# Antibody variants against a Micromonospora anti-sigma factor antagonist

The target is an anti-sigma factor antagonist from Micromonospora: MIPIPTWQHHVRVEHDRSVLTLSGEIDVNAAARLLDLLTATINTAELVEVDVHAVEFIDSTVISALITARNTATAVGRRLVLVNATGRVRRILQITGVLDSLLPGSS

The starting antibody Fv, numbered sequentially along its heavy chain (HC) and light chain (LC), is: VH: QVQLVQSGAEVKKPGSSVKVSCKASGGTFNNYTIHWVRQAPGQGLEWIGRIFPLLGVTNYNQKFKGRATITADKSTSTAYMELSSLRSEDTAVYYCARVDFSRAEYLDYWGQGTLVTVSS VL: QIQLTQSPSSLSASVGDRVTITCSASSSIEYLYWYQQKPGKAPKAWIYYASKLASGVPSRFSGSGSGTDYTLTISSLQPEDFATYYCQQSDSTSLTFGGGTKVEIK

Predicted starting complex, target first:
């Protein structure tokens, strides 16, 4: 029996980007799987948008995975950015000081 | 039980530096941000900066950029704040405080404070 | 950066009084926090998300507001409430405190 997951994902490949949509509560139990997913998605487009509008919770291991994936994309000449961060997820990213490094248009 | 224990009071001369430590116990340091806040005698609270120790990400109050350096050692769960080029106006109690962003989004535990006195 | 202006800077009140203090932000913010500080002690978290009481905070305290204008109210002041109250907000690069409101015994 597989327990019901606390989070889900969906990848949509568009003309000029891939949109990875995440939803639910993402914590330490999901971090390795999330990093693998982010890394695989980087290979699908020059720009990956990680849409978190439906994410209810993230922790430090998820933040680490997002930053690692962003750095991985940059290292291969691609971009990974976070879009639609609101509510608690946005507050966590603000409080940790990483929000601006994940936003579109970051330096 | 979470505790933040700071290093002891210091007396410094103008132009020197001070480094204050803040050891966290009783919780998961990985989900913390550690903030440094000072309070001059009879004055209000002034934020110096913060660190997210897991990733080493820091942010500083612009007033202290170039003088303040915040670091952390994850293996000892200890954060540090170093303030250089000290002046008499830097005489204050220096607090560390944490945000555990897995629980709350505010400074929920504060250290006991470290008095730094700058005089000639 | 967002500035927080507290009013009044100090007030004198008697036990049993209703006390209201304000915090105004230079631009709209989503989350405002309040801290209580007694002399010689570190601040304590008091109110979070503008209106929610931290653990152990008496129900005579309340907070309200949104956007740029926030208040902390003590419905019936008690001897242990004489302290300085600070509002606080943070964004992705900084954290700011209001200047504080000292509540003194009359």
């Amino acid at each position: 029996m597989i327990p019901i997951p606390t989070w889900q994902h969906h990848v949509r490949v568009e003309h000029d980007r891939s949109v990875l949509t995440l939803s639910g509560e993402i914590d330490v139990n999901a971090a390795a799987r999330l990093l693998d997913l982010l890394t695989a998605t980087i290979n699908t487009a020059e720009l990956v948008e990680v849409d978190v509008h439906a994410v209810e919770f993230i922790d430090s291991t998820v933040i680490s995975a997002l930053i690692t994936a962003r750095n991985t994309a940059t290292a291969v000449g691609r971009r990974l950015v976070l879009v639609n961060a609101t509510g608690r997820v946005r507050r966590i990213l603000q409080i940790t000081g990483v929000l601006d490094s994940l936003l579109p248009g970051s330096s | 039980q979470v505790q933040l224990v700071q290093s002891g009071a210091e007396v410094k001369k103008p132009g020197s530096s001070v480094k204050v430590s803040c050891k966290a116990s009783g919780g998961t340091f990985n989900n913390y941000t550690i903030h440094w806040v000072r309070q001059a005698p009879g004055q209000g609270l002034e934020w110096i900066g913060r660190i997210f120790p897991l990733l080493g990400v820091t942010n500083y109050n612009q007033k202290f950029k170039g003088r303040a350096t915040i670091t952390a050692d994850k293996s000892t769960s200890t954060a540090y704040m170093e303030l250089s080029s000290l002046r008499s106006e830097d005489t204050a109690v220096y607090y560390c405080a944490r945000v555990d962003f897995s629980r709350a989004e505010y400074l929920d535990y504060w250290g006991q404070g470290t008095l730094v006195t700058v005089s000639s | 950066q967002i500035q927080l202006t507290q009013s009044p800077s100090s007030l004198s009140a008697s036990v049993g009084d209703r006390v209201t203090i304000t915090c105004s932000a230079s631009s709209s913010i989503e989350y405002l926090y309040w801290y209580q500080q007694k002399p010689g002690k570190a601040p304590k978290a008091w109110i979070y998300y503008a209106s929610k009481l931290a653990s152990g905070v008496p129900s005579r305290f309340s907070g309200s507001g949104s956007g740029t204008d926030y208040t902390l109210t003590i419905s019936s002041l008690q001897p242990e409430d004489f302290a300085t109250y600070y509002c606080q907000q943070s964004d992705s690069t900084s954290l700011t405190f209001g200047g504080g409101t000292k509540v003194e015994i009359k």

All structures and binding outcomes here are computational predictions, and none comes from an experiment.

## HC Arg50Leu/Asn59Phe/Phe101Arg

HC Arg50Leu/Asn59Phe/Phe101Arg is predicted to destabilize the complex severely, leaving no reliable binding orientation. In the parent sequence, HC Arg50 hydrogen-bonds to the backbone of target Gln94 and Ile95, while HC Asn59 only grazes the surface. HC Phe101 lies against target Asp59, Ser60, Ile63, Ile92 and Thr96. Burying a charge beside those isoleucines may be costly, although the three replacements cannot be judged separately.

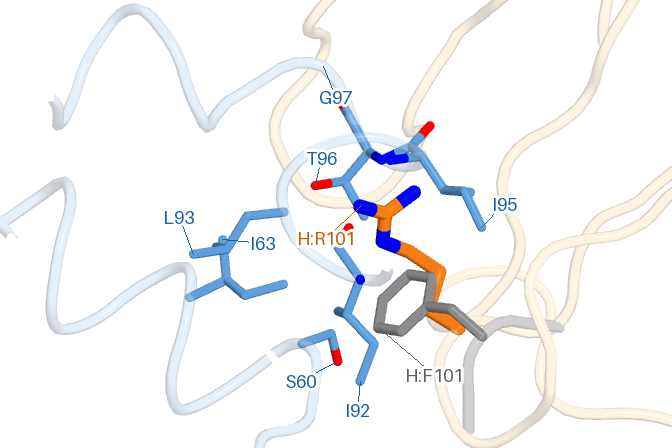
HC Phe101Arg is overlaid on the parent pose near target Ile63, Ile92 and Thr96, with the old side chain gray, the new one orange and the target blue. In every panel, a dashed line is a polar contact in that particular model; the description keeps to bonds found in a majority of the models.

## HC Arg50Leu/Phe101Tyr and LC Ser92Tyr

With HC Arg50Leu/Phe101Tyr and LC Ser92Tyr, predicted affinity is far lower, and the binding geometry is again uncertain. Leucine cannot make the hydrogen bonds of HC Arg50, and tyrosine adds a hydroxyl to the ring at HC 101. LC Ser92, which touches target Gln94 and Leu99 and hydrogen-bonds to target Asp100, becomes much bulkier. Crowding at either tyrosine could contribute.

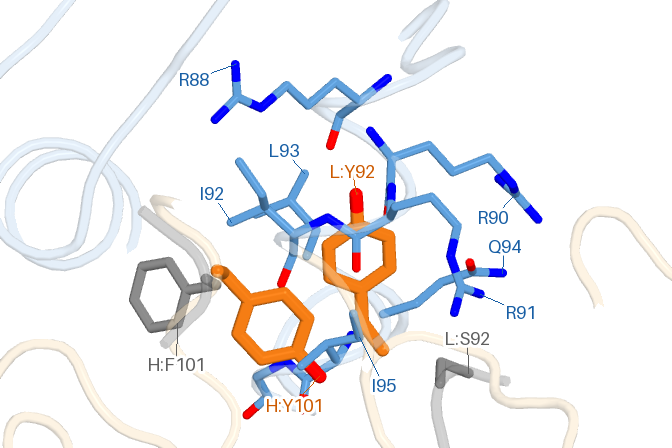
HC Phe101Tyr and LC Ser92Tyr are overlaid on the parent pose beside target Arg91, Ile92, Gln94 and Thr96.

## HC Asn30Ser/Ser102Trp and LC Ser92Gln

Combining HC Asn30Ser/Ser102Trp with LC Ser92Gln is expected to hurt badly, and no dependable pose emerges. HC Asn30 originally just brushes target Ser60, and HC Ser102 bonds to target Arg88 through its backbone. Tryptophan could keep that bond in principle, but its bulk, or the longer side chain at LC 92, may disturb the fit.

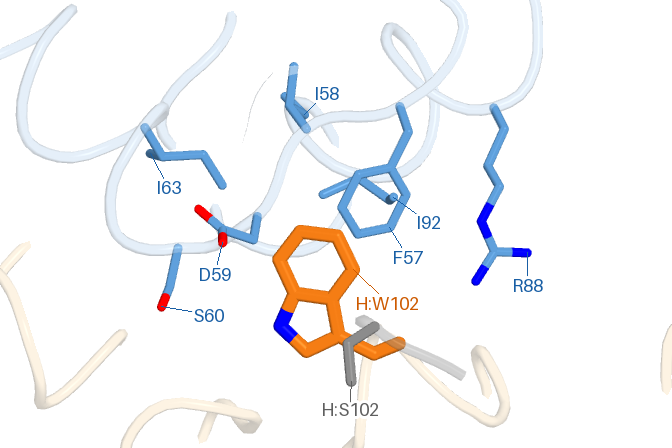
HC Ser102Trp is shown with target Phe57, Asp59, Arg88 and Ile92.

## HC Asn30Arg/Ser102Arg and LC Ser92Thr

HC Asn30Arg/Ser102Arg with LC Ser92Thr leaves predicted affinity about the same, so the parent sequence stays. HC Arg30 gains a hydrogen bond to target Ser60. HC Arg102 reaches target Asp59 and keeps the backbone bond to target Arg88. LC Thr92, still small and hydroxyl-bearing, preserves the bond to target Asp100. The cost of ordering flexible arginines may offset their added contacts.

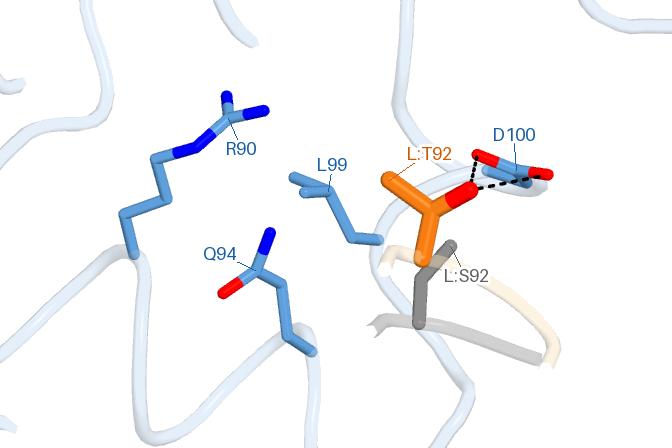
LC Ser92Thr appears beside target Gln94, Leu99 and Asp100.

## HC Arg103Glu

HC Arg103Glu is predicted to be roughly neutral and is not kept. The arginine only skims target Arg88, and the glutamate finds no lasting partner. Elsewhere, HC Phe101 loses contact with target Ile63. The charge reversal probably matters little because this side chain is peripheral.

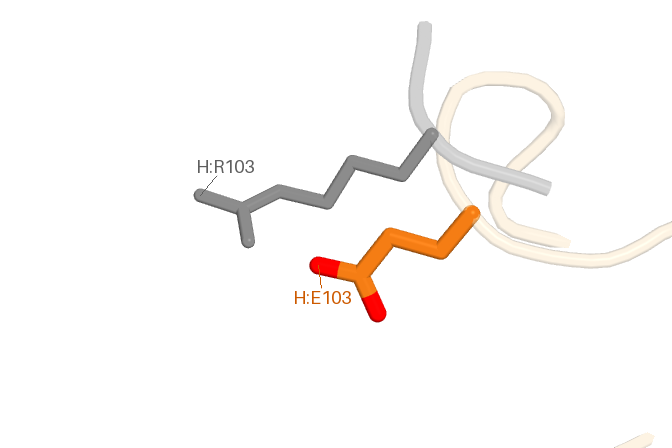
HC Arg103Glu is shown with no target residue near enough to draw.

## HC Phe29Leu/Asn31Ser/Leu54Ile

Predicted affinity falls sharply with HC Phe29Leu/Asn31Ser/Leu54Ile, and the antibody cannot be placed reliably. HC Asn31 normally hydrogen-bonds to target Ser60, including its backbone, and HC Leu54 rests against the same residue. A shorter serine may not reach it. HC Phe29 has no steady target contact, but replacing it could reshape CDR-H1.

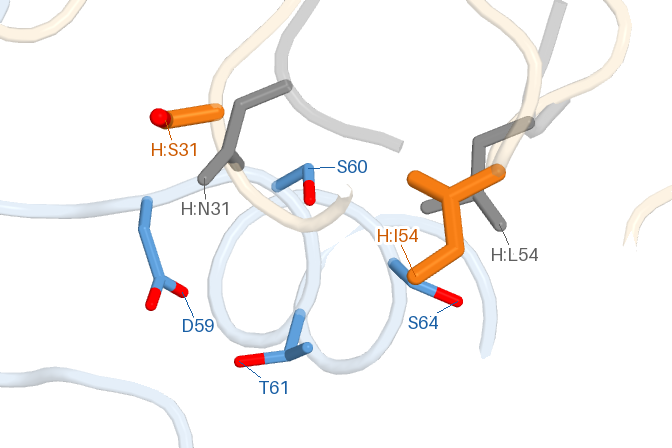
HC Asn31Ser/Leu54Ile is drawn with target Asp59, Ser60, Thr61 and Ser64.

## HC Phe101Ile

HC Phe101Ile is predicted to stabilize the complex greatly, and this variant becomes the parent sequence. The CDR-H3 isoleucine keeps the contacts with target Asp59, Ser60, Ile92 and Thr96 but gives up target Ile63. HC His35 now meets target Ile95, while HC Val57 leaves target Val98. These contacts alone do not explain so large a gain. A smaller, branched hydrophobe may let the surrounding loops settle with less strain.

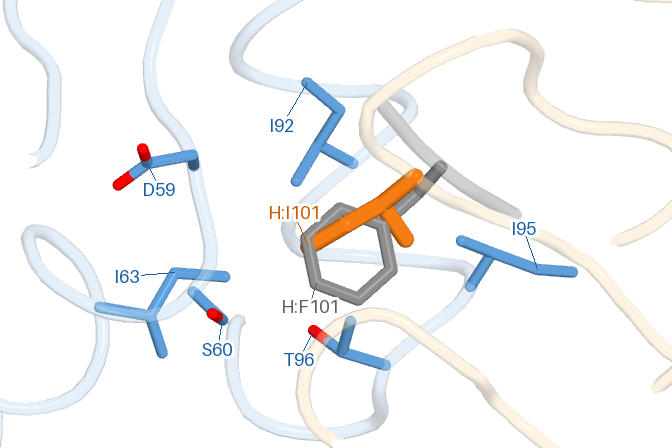
HC Phe101Ile sits among target Asp59, Ser60, Ile63, Ile92 and Thr96.

## HC Glu105His

HC Glu105His is expected to hurt. In the new parent sequence, this CDR-H3 glutamate forms salt bridges with target Arg88 and Arg91. Histidine, mostly neutral, merely lies against target Arg91 and Ile92. LC Tyr31 gains a hydrogen bond to target Arg91, but HC Asn31 loses its bond to the target Ser60 backbone and HC Ile101 leaves target Asp59. This basic patch appears to prefer an acidic partner.

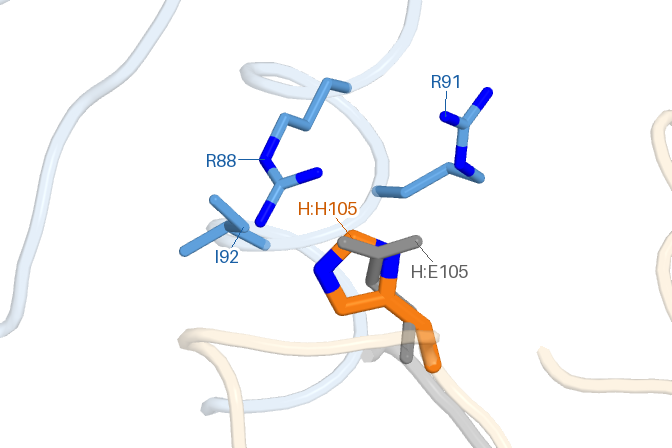
HC Glu105His faces target Arg88, Arg91 and Ile92.

## HC Thr33Val/Phe52Ser/Val57Tyr

For HC Thr33Val/Phe52Ser/Val57Tyr, predicted affinity is lower. HC Val33 adds contact with target Ile95. HC Tyr57 reaches target Ile67 and Val98 and hydrogen-bonds to target Arg70 and Ser101. However, the HC Phe52 ring, which covers target Ser60, Ile63 and Thr96, gives way to a serine bonded to the target Thr96 backbone. Losing that aromatic packing in CDR-H2 may outweigh the gains, or the tyrosine may itself fit poorly.

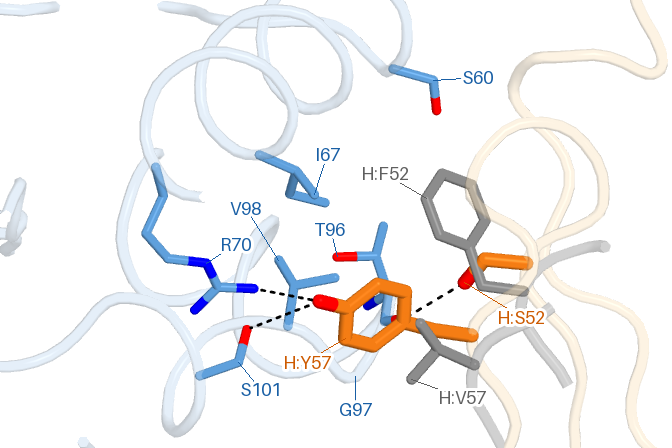
HC Phe52Ser/Val57Tyr is shown with target Ser60, Ile67, Arg70, Thr96 and Ser101.

## HC Thr33Val/Arg50Phe/Arg103Ser

HC Thr33Val/Arg50Phe/Arg103Ser is expected to help, and all three replacements enter the parent sequence. HC Phe50 trades arginine's bonds to the target backbone for packing against target Thr96 and Gly97. HC Val33 still touches target Thr96, and the HC Ser103 backbone bonds to target Arg88. Target Ile95 shifts from HC His35 and Val99 to HC Ile101 and Glu105, and LC Ser90 gains a bond to target Arg91. Nonpolar groups shed water more cheaply than polar ones, which may favor the new cover over target Thr96, though no replacement is tested alone.

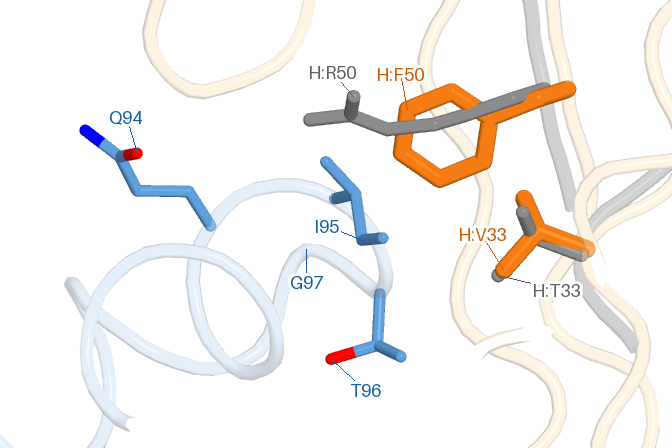
HC Thr33Val/Arg50Phe lies beside target Gln94, Ile95, Thr96 and Gly97.

## HC Asn30Tyr/Val57Tyr and LC Tyr31Ile

Together, HC Asn30Tyr/Val57Tyr and LC Tyr31Ile are predicted to destabilize the complex. HC Tyr30 engages target Ser60 and Thr61, and HC Tyr57 adds target Val98. LC Ile31 still touches target Arg91, but LC Ser90 loses its hydrogen bond to that residue. Aromatic rings pair well with arginine's charged group, so weaker support for target Arg91 is one plausible cause.

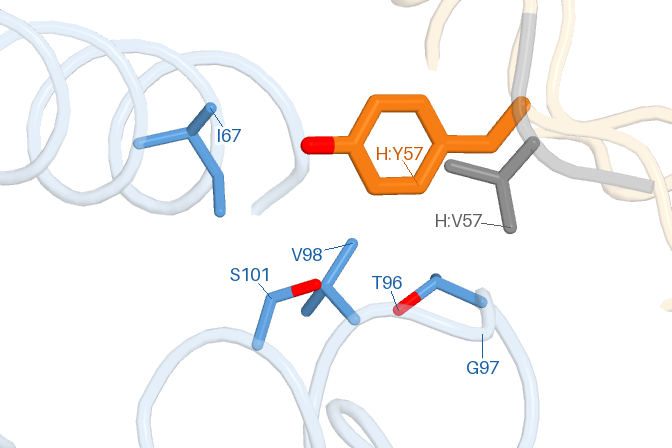
HC Val57Tyr appears near target Ile67, Gly97 and Val98.

## HC Val33Tyr

Predicted affinity is far lower with HC Val33Tyr, and no trustworthy pose remains. The valine in CDR-H1 sits directly against target Thr96. Since both threonine and valine are accommodated here, the likeliest reading is that a large ring has no room.

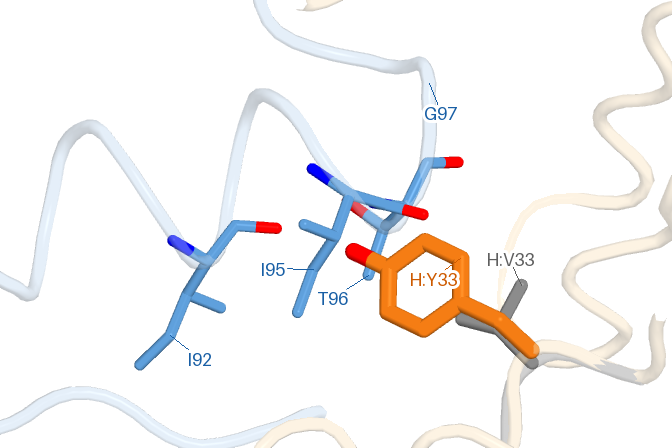
HC Val33Tyr is overlaid on the parent pose near target Ile92, Ile95, Thr96 and Gly97.

## HC Leu55Arg and LC Tyr31Met/Ser90Arg

HC Leu55Arg with LC Tyr31Met/Ser90Arg is expected to hurt greatly. HC Arg55 retains contact with target Ile67, as LC Met31 does with target Arg91. LC Arg90 reaches target Ile95, but replaces serine's hydrogen bond to target Arg91 with a nearby positive charge. Repulsion probably contributes, and the charge at HC 55 may also suit its nonpolar neighbor poorly.

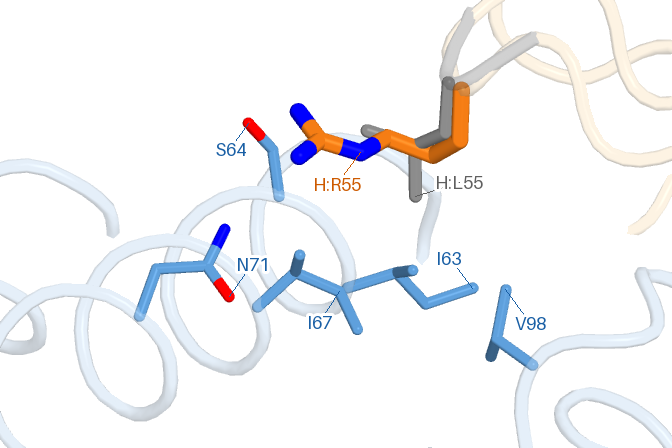
HC Leu55Arg is drawn with target Ile63, Ser64, Ile67 and Asn71.

## HC Val57Ile/Ser103Asp and LC Glu30Tyr

HC Val57Ile/Ser103Asp with LC Glu30Tyr lowers predicted affinity. HC Ile57 keeps target Gly97 and adds target Val98, while LC 30 has no steady contact before or after. HC Asp103 loses the backbone bond to target Arg88 and forms no salt bridge in return. That loss, or the extra bulk at HC 57, may be responsible.

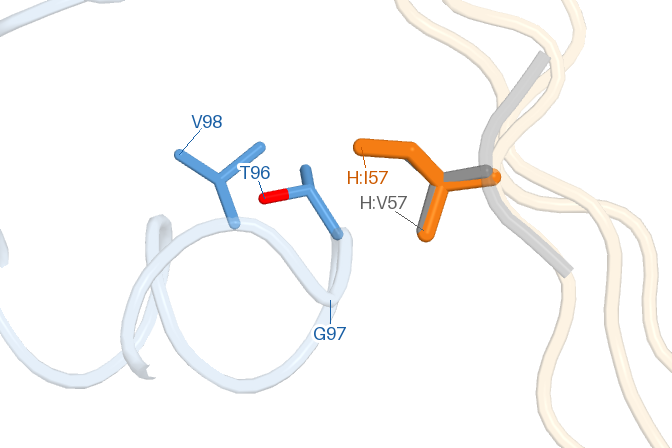
HC Val57Ile lies near target Thr96, Gly97 and Val98.

## HC Leu54Ile/Val99Ile/Glu105Asp

Predicted affinity is higher with HC Leu54Ile/Val99Ile/Glu105Asp, which becomes the parent sequence. In the preceding parent, HC Glu105 only rests against target Arg91 and Ile95, whereas the shorter aspartate forms a salt bridge with target Arg91. HC Ile54 still meets target Ser60, and HC Ile99 remains at the fringe of target Ile95. HC Asn30, Asn31 and Phe52 all gain interactions with target Ser60. Better charge placement and a closer fit there could both contribute.

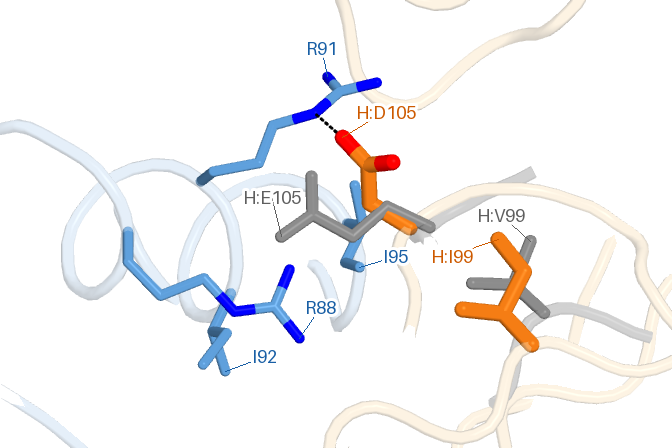
HC Val99Ile/Glu105Asp is shown with target Arg88, Arg91, Ile92 and Ile95.

## HC Ala104Ile and LC Glu30Ser/Ser94Pro

HC Ala104Ile with LC Glu30Ser/Ser94Pro is expected to make little difference and is not kept. HC Ala104 only brushes target Arg88 and Ile95, and none of the new residues holds a steady contact. HC Phe50 regains target Gly97 and HC Ser103 its backbone bond to target Arg88, without evident benefit.

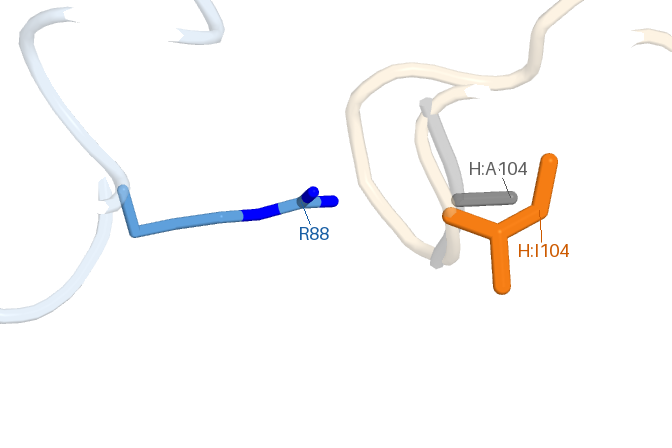
HC Ala104Ile appears beside target Arg88.

## The resulting design and what the predictions favor

The best design carries HC Thr33Val/Arg50Phe/Leu54Ile/Val99Ile/Phe101Ile/Arg103Ser/Glu105Asp, with a confidently modelled interface and far higher predicted affinity than the start: VH: QVQLVQSGAEVKKPGSSVKVSCKASGGTFNNYVIHWVRQAPGQGLEWIGFIFPILGVTNYNQKFKGRATITADKSTSTAYMELSSLRSEDTAVYYCARIDISSADYLDYWGQGTLVTVSS VL: QIQLTQSPSSLSASVGDRVTITCSASSSIEYLYWYQQKPGKAPKAWIYYASKLASGVPSRFSGSGSGTDYTLTISSLQPEDFATYYCQQSDSTSLTFGGGTKVEIK

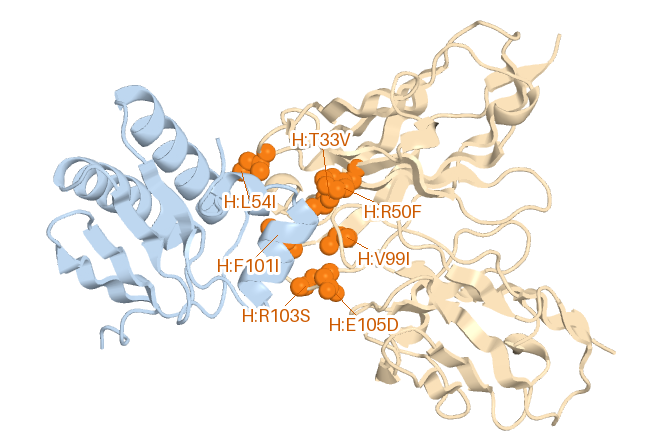
The whole complex shows the target in pale blue and the antibody in pale orange, with replaced side chains as orange spheres.

The predictions favor well-fitted hydrophobes over target Ile92, Ile95 and Thr96. Isoleucine at HC 101 has the clearest support because it is tested alone. It works alongside a small branched residue at HC 33 and phenylalanines at HC 50 and 52, although evidence for those rings comes only from combined replacements.

Two polar sites flank this patch. Target Ser60 is best served by hydrogen bonds from HC Asn31 and the HC 30 backbone, with aliphatic residues nearby at HC 54 and 55. Target Arg91 is best served by an acid at HC 105, a small hydrogen-bonding residue at LC 90 and tyrosines at LC 31 and 33.

The predictions argue against a large ring at HC 33, removing the acid at HC 105, and placing positive charge beside target Arg91. Every variant that enlarges HC Val57 also has lower predicted affinity despite new contacts, though each carries other replacements. Overall, side-chain fit and charge matching at the core appear to matter more than added contacts at the rim.